# Side-chain swaps on a helical minibinder for a limonene-1,2-epoxide hydrolase domain

The surface in question is the start of the target's chain: the first residues and the helix that follows them. It offers a few small hydrophobic side chains, exposed backbone next to the chain end, and a mix of lysines and glutamates. The target is a limonene-1,2-epoxide hydrolase domain-containing protein from Gammaproteobacteria, and the binder is a 92-residue helical minibinder. The structures and the direction of every binding change were computed, and no measurement has confirmed them.

Target sequence: MKVVMEAKVREFLRLFHEVDIDFERVASFLSADARYQAHVPGVEALVGRETIRAELQRQLQLYGQCDFRIINLAFNDHQLFAERRDYVTQNGVRVEVRVNAIFEFNDAAEIINWREYWDMGSVQQQLGISSREMSGYMEQA

Starting binder sequence: SKKKKKEAYEIVDQMEDLLDLIAKVKNPKEKLKYIMEIDDLLEEYYEVMDGVDQKLDSYVVDILVEIVISDDPEEIKKLGDKVVNALIKHIQ

Predicted complex (target, then binder):
């Protein structure tokens, strides 16, 4: 399972680097009832491939330019743990996000659970915005 | 031991057969199924060899990931040969 999980996650993350992100292809990595939590613990998980696709499309219109760098990978049965150094540009500010992500897979090698741990206060400080403005960016449709 | 080496060679032979199938298959789901079987065989290989060799594992896993991504049968065959040769060398 390790080889397949790594290949899937590397391609999944690579898709976000494209100038015009193919969100249908991104969504095709997910199971029909997949769960996505954009920030642990402060954001509720979304459930469903189409719901997640729509949210990713909404988020990435705000950020536009992604550079997701895998630092370390670790594996547990059907789980992949990825330590990343992410860069996104918002309002002309290049923001660094240190992320630990967990990807859980079913036996068909679809992502069934995807959750991300990162420091919201650090991102807010780099952007130079209020807590109210930061909360607005984290609201989901 | 000679018994462990015989078992290791048999596992590598099974991996080689699956790698040959992967080079010929056009169905992405069948390709992933064969890769999952290779992944299981690699775990069995390390059980027979009494532990994971980290340099070997990194080399083999990186190549197998390239095989998953590739659509070129000749590239897949070359990469598969690298995996088999590395495992055989490690047994010796």

In the starting model, the binder's second and third helices covered this site. On helix 2, Leu32, Ile35 and Met36 all touched the target's Val4, with Ile35 also reaching Val3 and Met36 reaching Met1. Asp39 hydrogen-bonded to the backbone of the target's Met1, Lys2 and Val3. On helix 3, Val61 and Leu64 lay against Val3, Val65 against Glu6 and Ala7, and Val68 against Ala7. Asp57 formed a salt bridge with Lys2, while Asp62 sat near Glu6, a pairing of like charges.

## 1. Valine 25 to threonine, leucine 32 to aspartate

This variant ranked better than the starting design, so both swaps were carried forward into the template. Residue 25 sits in a loop and had no steady target contact before or after. At position 32, leucine's contact with the target's Val4 gave way to a salt bridge between Asp32 and the target's Lys8. Pairing opposite charges probably helped, although the two swaps were never separated.

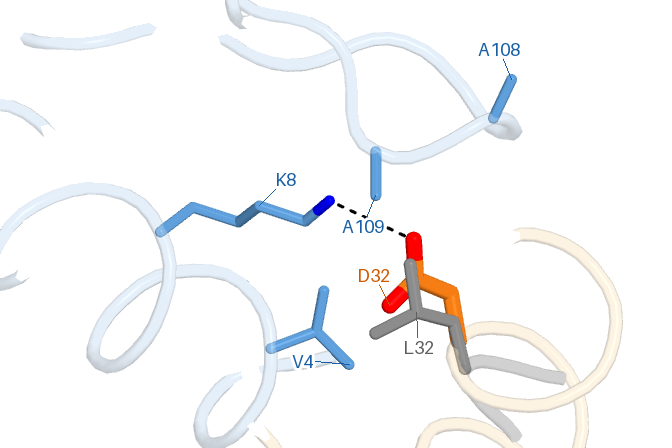
Leucine 32 to aspartate on the binder, with the old side chain in gray, the new one in orange, and the target's Val4, Lys8, Ala108 and Ala109 in blue. Throughout, dashed lines are the polar contacts of just the one model drawn; the description keeps to bonds found in a majority of the models.

## 2. Valine 61 to leucine, leucine 64 to tyrosine

Predicted binding was weaker with this pair on helix 3, and the template stayed as it was. Val61 had touched the target's Val3, whereas Leu61 lay against Lys2 instead. Tyr64 kept Leu64's contact with Val3. Both new side chains are larger, which may have suited this patch poorly, but the pair can't be split into individual effects.

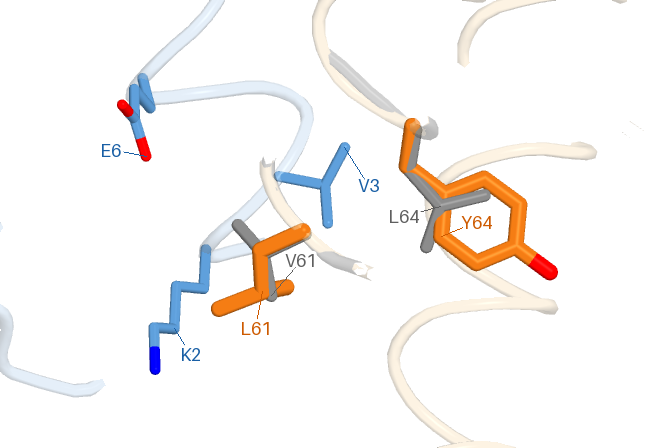
Valine 61 to leucine and leucine 64 to tyrosine, near the target's Lys2, Val3 and Glu6.

## 3. Aspartate 17 to glycine

This swap was predicted to be neutral, and the template was kept. Residue 17 is on helix 1 and touched nothing on the target in either form, which fits the lack of effect. Small contact shifts did appear elsewhere: Asp32 gained contact with the target's Val4, and Ile35 lost its own contact with that residue.

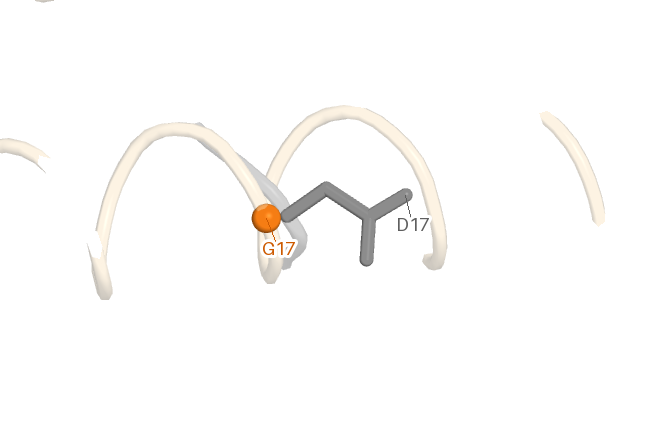
Aspartate 17 to glycine, with no target residue close enough to be drawn.

## 4. Isoleucine 35 to glutamate, aspartate 39 to asparagine, isoleucine 69 to tyrosine

Together, these swaps were expected to reduce affinity by a large margin, so none was kept. The model didn't place the new side chains reliably, leaving no new contacts to interpret. In the template, Ile35 touched the target's Val3 and Val4, and Asp39 hydrogen-bonded to the backbone of Met1, Lys2 and Val3. Ile69 had no steady contact. Putting a charged glutamate where isoleucine met two valines is a plausible part of the problem, but the variant doesn't isolate it.

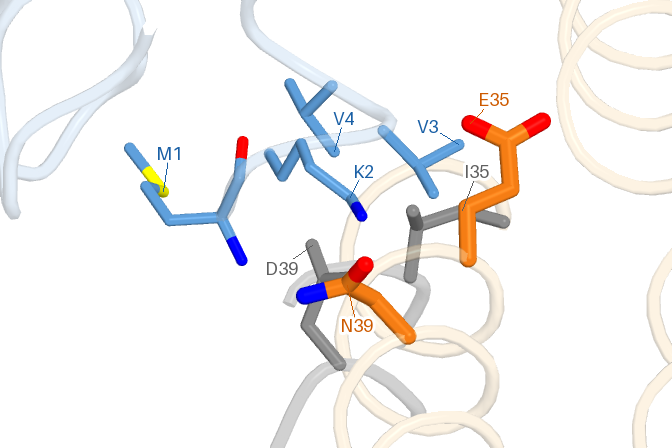
Isoleucine 35 to glutamate and aspartate 39 to asparagine, near the target's Met1, Lys2, Val3 and Val4.

## 5. Valine 61 to isoleucine, leucine 64 to valine

The pair ranked worse, and the template didn't change. Both new side chains still touched the target's Val3, as the old ones had. Elsewhere, Ile69 picked up a contact with Glu11 while Ile35 lost its contact with Val3. All four side chains are hydrophobic and differ only modestly in size and shape, so the contacts give no firm explanation for the drop.

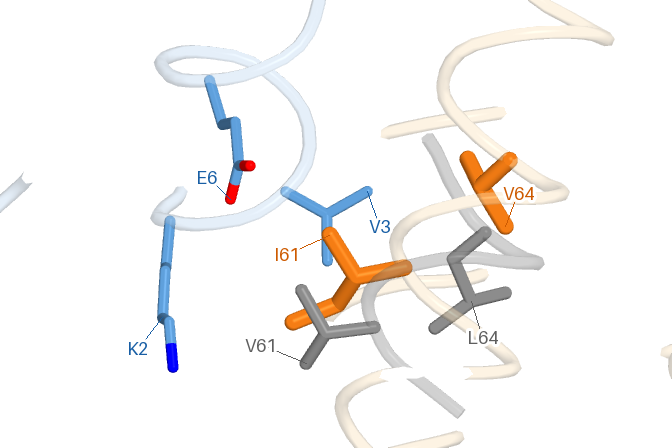
Valine 61 to isoleucine and leucine 64 to valine, near the target's Lys2, Val3 and Glu6.

## 6. Aspartate 32 to asparagine, methionine 36 to valine

This combination was predicted to diminish binding, and the template stood. Asn32 no longer had the salt bridge to the target's Lys8 and rested against Val4 and Ala109 instead. Val36 kept the contact with Met1 but lost the one with Val4. The like-charge approach of Asp62 to Glu6 also disappeared, yet the variant still fell behind. Asparagine carries no charge to pair with lysine, which likely contributed, though the shorter side chain at 36 could have mattered too.

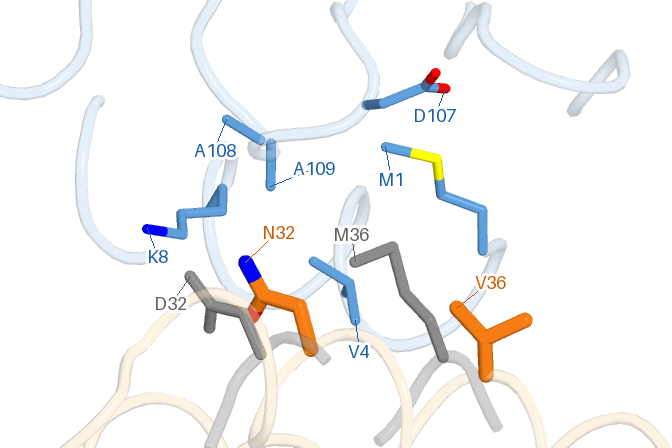
Aspartate 32 to asparagine and methionine 36 to valine, near the target's Met1, Val4, Lys8, Asp107, Ala108 and Ala109.

## 7. Methionine 36 to phenylalanine

On its own, this swap was predicted to be deleterious, and methionine stayed in the template. Phe36 touched the same target residues as Met36 had, Met1 and Val4. The one recorded loss was next door, where Asp39 no longer lay against Met1. A bulky aromatic ring may have been harder to accommodate than a flexible methionine, but that is a tentative reading.

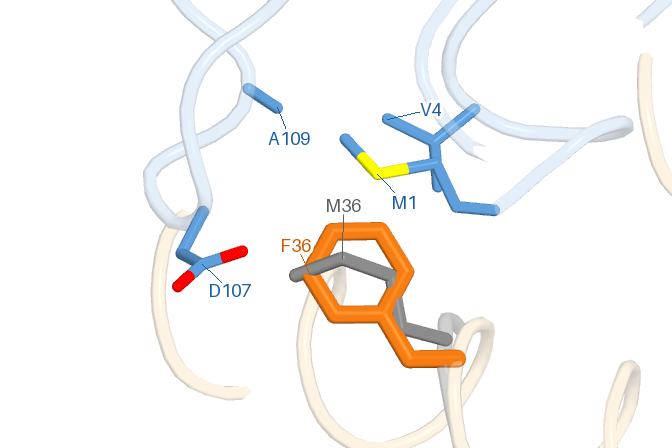
Methionine 36 to phenylalanine, near the target's Met1, Val4, Asp107 and Ala109.

## 8. Aspartate 39 to alanine, leucine 64 to alanine, valine 68 to leucine

Predicted binding was far weaker, and all three swaps were dropped. Again, the new side chains had no trustworthy placement. What they replaced is clear: Asp39's hydrogen bonds to the backbone of the target's Met1, Lys2 and Val3, Leu64's contact with Val3, and Val68's contact with Ala7. Alanine's side chain can't hydrogen-bond, so losing Asp39 probably hurt, but the share belonging to each swap is unknown.

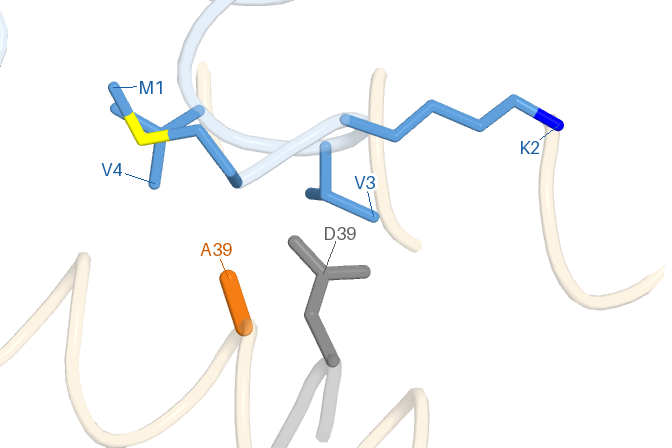
Aspartate 39 to alanine, near the target's Met1, Lys2, Val3 and Val4.

## 9. Isoleucine 35 to tryptophan, isoleucine 69 to methionine

This variant ranked far worse than the template, which was left alone. Trp35 still touched the target's Val3 and Val4, and Met69 made only a marginal contact with Arg10. Met36, meanwhile, lost its contact with Val4. Tryptophan is much larger than isoleucine, and its bulk may have disturbed the neighboring packing, although the swap at 69 came along with it.

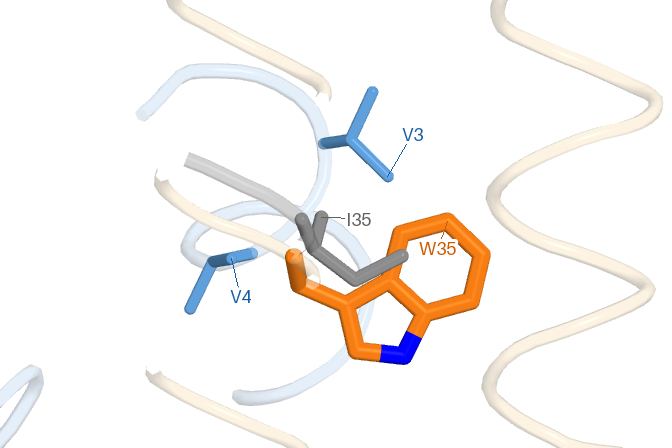
Isoleucine 35 to tryptophan, near the target's Val3 and Val4.

## 10. Isoleucine 35 to lysine

This single swap was expected to reduce affinity strongly, and isoleucine was retained. Lys35 kept only a faint contact with the target's Val4 and none with Val3. Asp39 shifted as well, gaining a hydrogen bond to the backbone of Val4 while losing the one to Met1. A charged side chain is a poor match for two valines, which probably accounts for much of the loss.

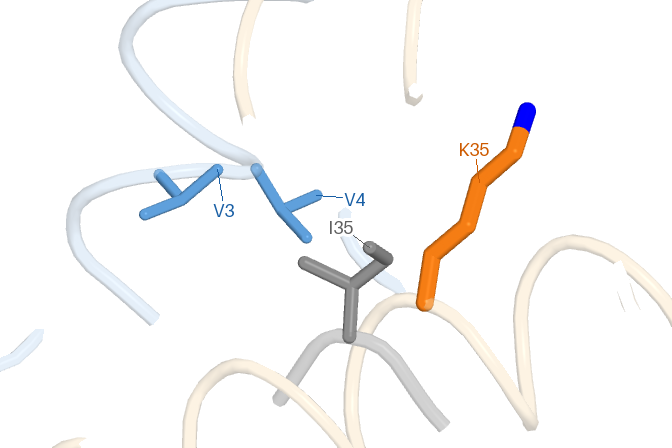
Isoleucine 35 to lysine, near the target's Val3 and Val4.

## 11. Aspartate 32 to serine, aspartate 39 to glutamate

Put together, these two ranked worse, and both aspartates remained. Ser32 had only glancing contact with the target's Val4 and Lys8, in place of the salt bridge. Glu39 still hydrogen-bonded to the backbone of Lys2 and Val3 but not to that of Met1. Serine's lack of charge offers one likely reason, and the longer acid at 39 may have added to it.

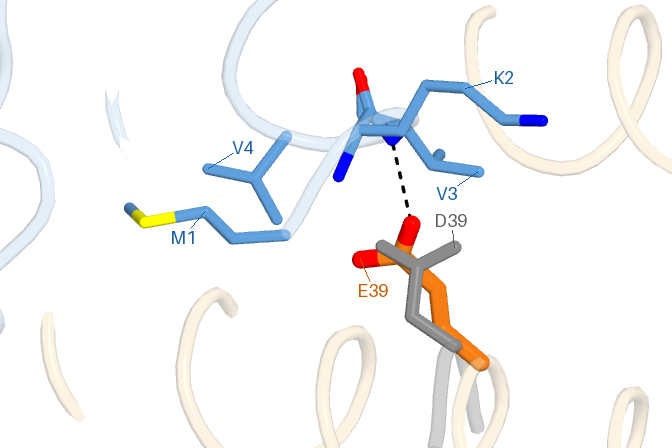
Aspartate 39 to glutamate, near the target's Met1, Lys2, Val3 and Val4.

## 12. Glutamate 7 to aspartate

The predicted effect was neutral, and the template was unchanged. Residue 7 is on helix 1 and had no steady target contact in either form. The swap also kept the negative charge, so little reason for a change was visible.

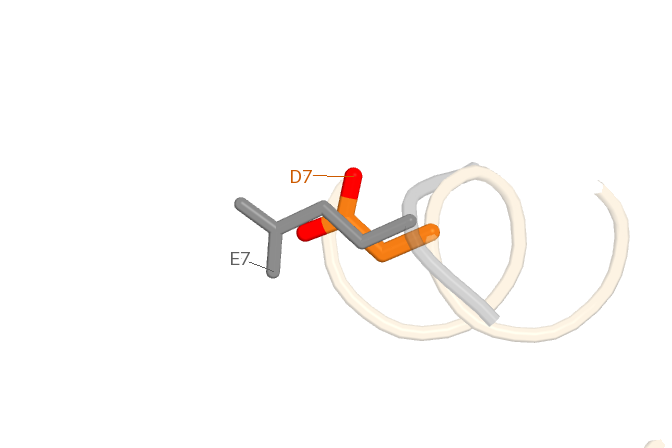
Glutamate 7 to aspartate, with no target residue close enough to be drawn.

## 13. Isoleucine 35 to methionine

This swap was predicted to boost binding, and Met35 joined the template alongside Thr25 and Asp32. It touched the same target residues as isoleucine, Val3 and Val4, so the list of contacts alone doesn't explain the gain. Methionine is hydrophobic like isoleucine but unbranched and more flexible, which may have let it settle better against the two valines.

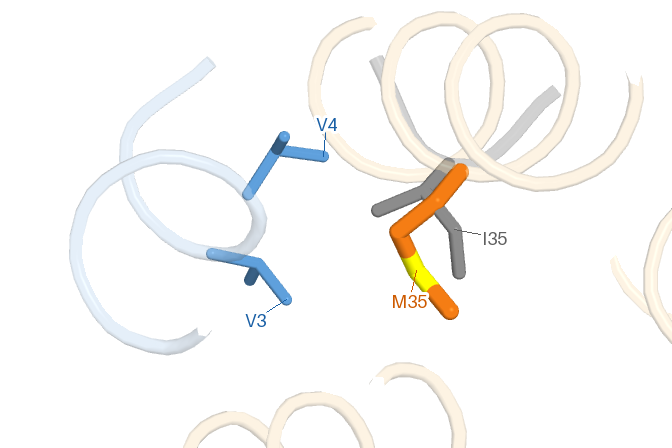
Isoleucine 35 to methionine, near the target's Val3 and Val4.

## 14. Aspartate 32 to tyrosine, leucine 64 to phenylalanine

Predicted binding dropped a long way, and neither swap was kept. Tyr32 hydrogen-bonded to the target's Lys8 and lay against Lys8 and Ala109, but the salt bridge and the contact with Val4 were gone. Phe64 still met Val3. Elsewhere, Asp39 lost contact with Met1, Asp57 lost its salt bridge with Lys2, and Val65 lost contact with Val3, while Ile69 gained Glu11. Replacing a charged partner for Lys8 with a neutral one likely cost something, though two swaps were in play.

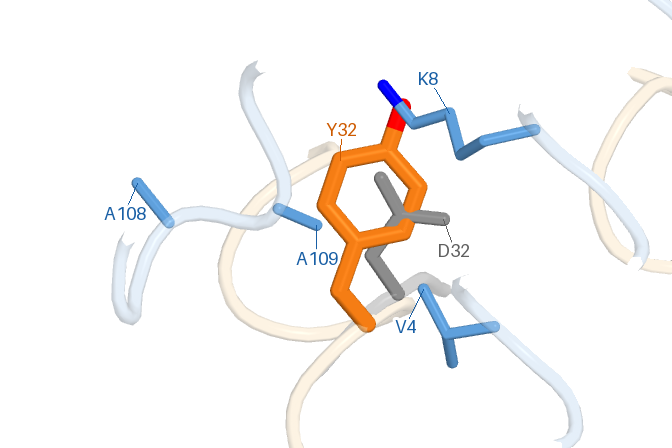
Aspartate 32 to tyrosine, near the target's Val4, Lys8, Ala108 and Ala109.

## 15. Aspartate 57 to asparagine, leucine 64 to tyrosine, isoleucine 69 to histidine

This trio was predicted to be strongly deleterious, so the template held. Asn57 lost the salt bridge to the target's Lys2 and had no steady contact. Tyr64 kept Val3, and His69 gained a hydrogen bond to the backbone of Ala7 plus a contact with Glu11. However, Met35 lost both Val3 and Val4, and Val65 lost Val3. The weakened hydrophobic contact probably outweighed the new polar one, with no way to assign blame to a single swap.

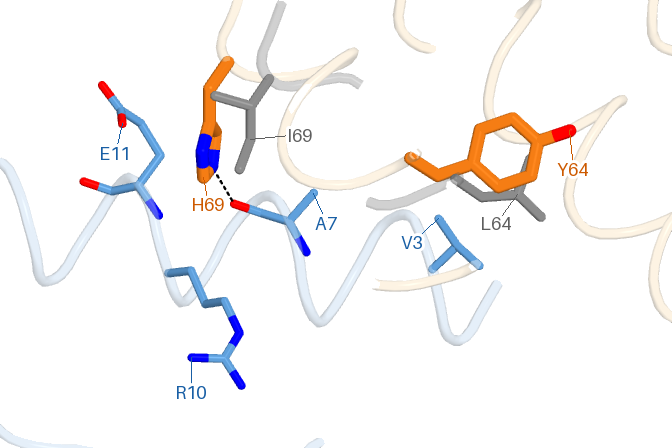
Leucine 64 to tyrosine and isoleucine 69 to histidine, near the target's Val3, Ala7, Arg10 and Glu11.

## 16. Proline 28 to glutamate, methionine 36 to asparagine, isoleucine 69 to leucine

Here the combination ranked better, and all three swaps entered the template. Glu28 had no steady target contact, as with Pro28. Asn36 kept the target's Met1 but gave up Val4. Leu69 turned a marginal touch on Ala7 and Glu11 into firm contact, a likely contributor given its hydrophobic match to Ala7. The model also lost Asp39's contact with Met1, Asp57's salt bridge with Lys2 and Val65's contact with Val3, so those weren't essential to a better ranking.

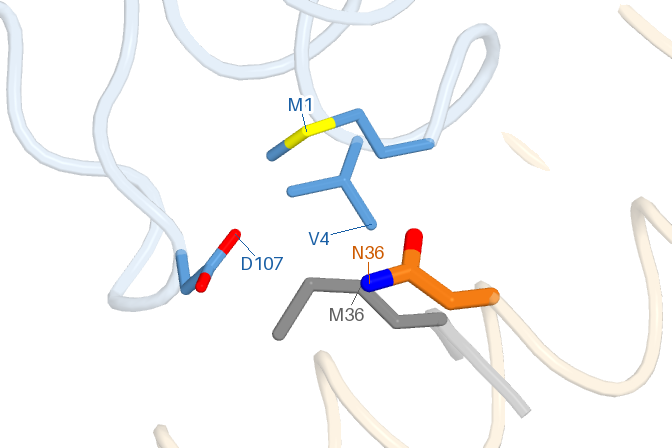
Methionine 36 to asparagine, near the target's Met1, Val4 and Asp107.

## The final design

The last template was the best overall, and its predicted binding was far stronger than the starting design's. It carried Thr25, Glu28, Asp32, Met35, Asn36 and Leu69.

Final binder sequence: SKKKKKEAYEIVDQMEDLLDLIAKTKNEKEKDKYMNEIDDLLEEYYEVMDGVDQKLDSYVVDILVEIVLSDDPEEIKKLGDKVVNALIKHIQ

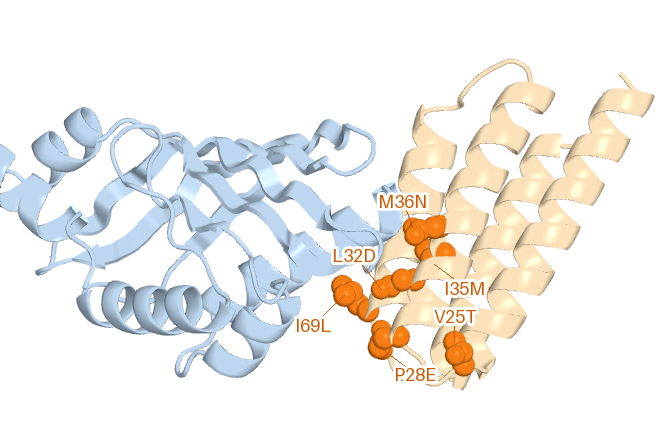
The whole final complex, with the target in pale blue, the binder in pale orange, and the side chains that differ from the start as orange spheres.

## What this target wants from a binder

The predictions favor a flexible hydrophobic side chain at binder position 35, against the target's Val3 and Val4. This is the best-supported lesson: methionine helped alone and lysine hurt badly alone, while glutamate and tryptophan did poorly in combinations.

Position 32 favors aspartate, facing the target's Lys8. Asparagine, serine and tyrosine all appeared in weaker variants, though always with another swap. Aspartate also looks best kept at 39, where it hydrogen-bonds to the target's backbone near the chain start; asparagine, alanine and glutamate each came in combinations that lost ground.

On helix 3, the predictions favor keeping Leu64 on Val3, and Val65 and Val68 by Ala7. Every variant that altered 64 ranked worse, but none tested it alone. Leucine at 69 adds hydrophobic contact with Ala7 and Glu11, and came with a gain, whereas tyrosine, methionine and histidine there came with large losses.

Position 36 is less settled. Phenylalanine hurt alone, valine came in a weaker pair, and asparagine in a stronger trio, so a polar side chain is at least tolerated beside Met1. Avoid charge or excess bulk against the two valines, and expect little from positions 7 and 17, which lie away from the target. Asp62 still sits near the target's Glu6, a like-charge pairing that no variant tested directly.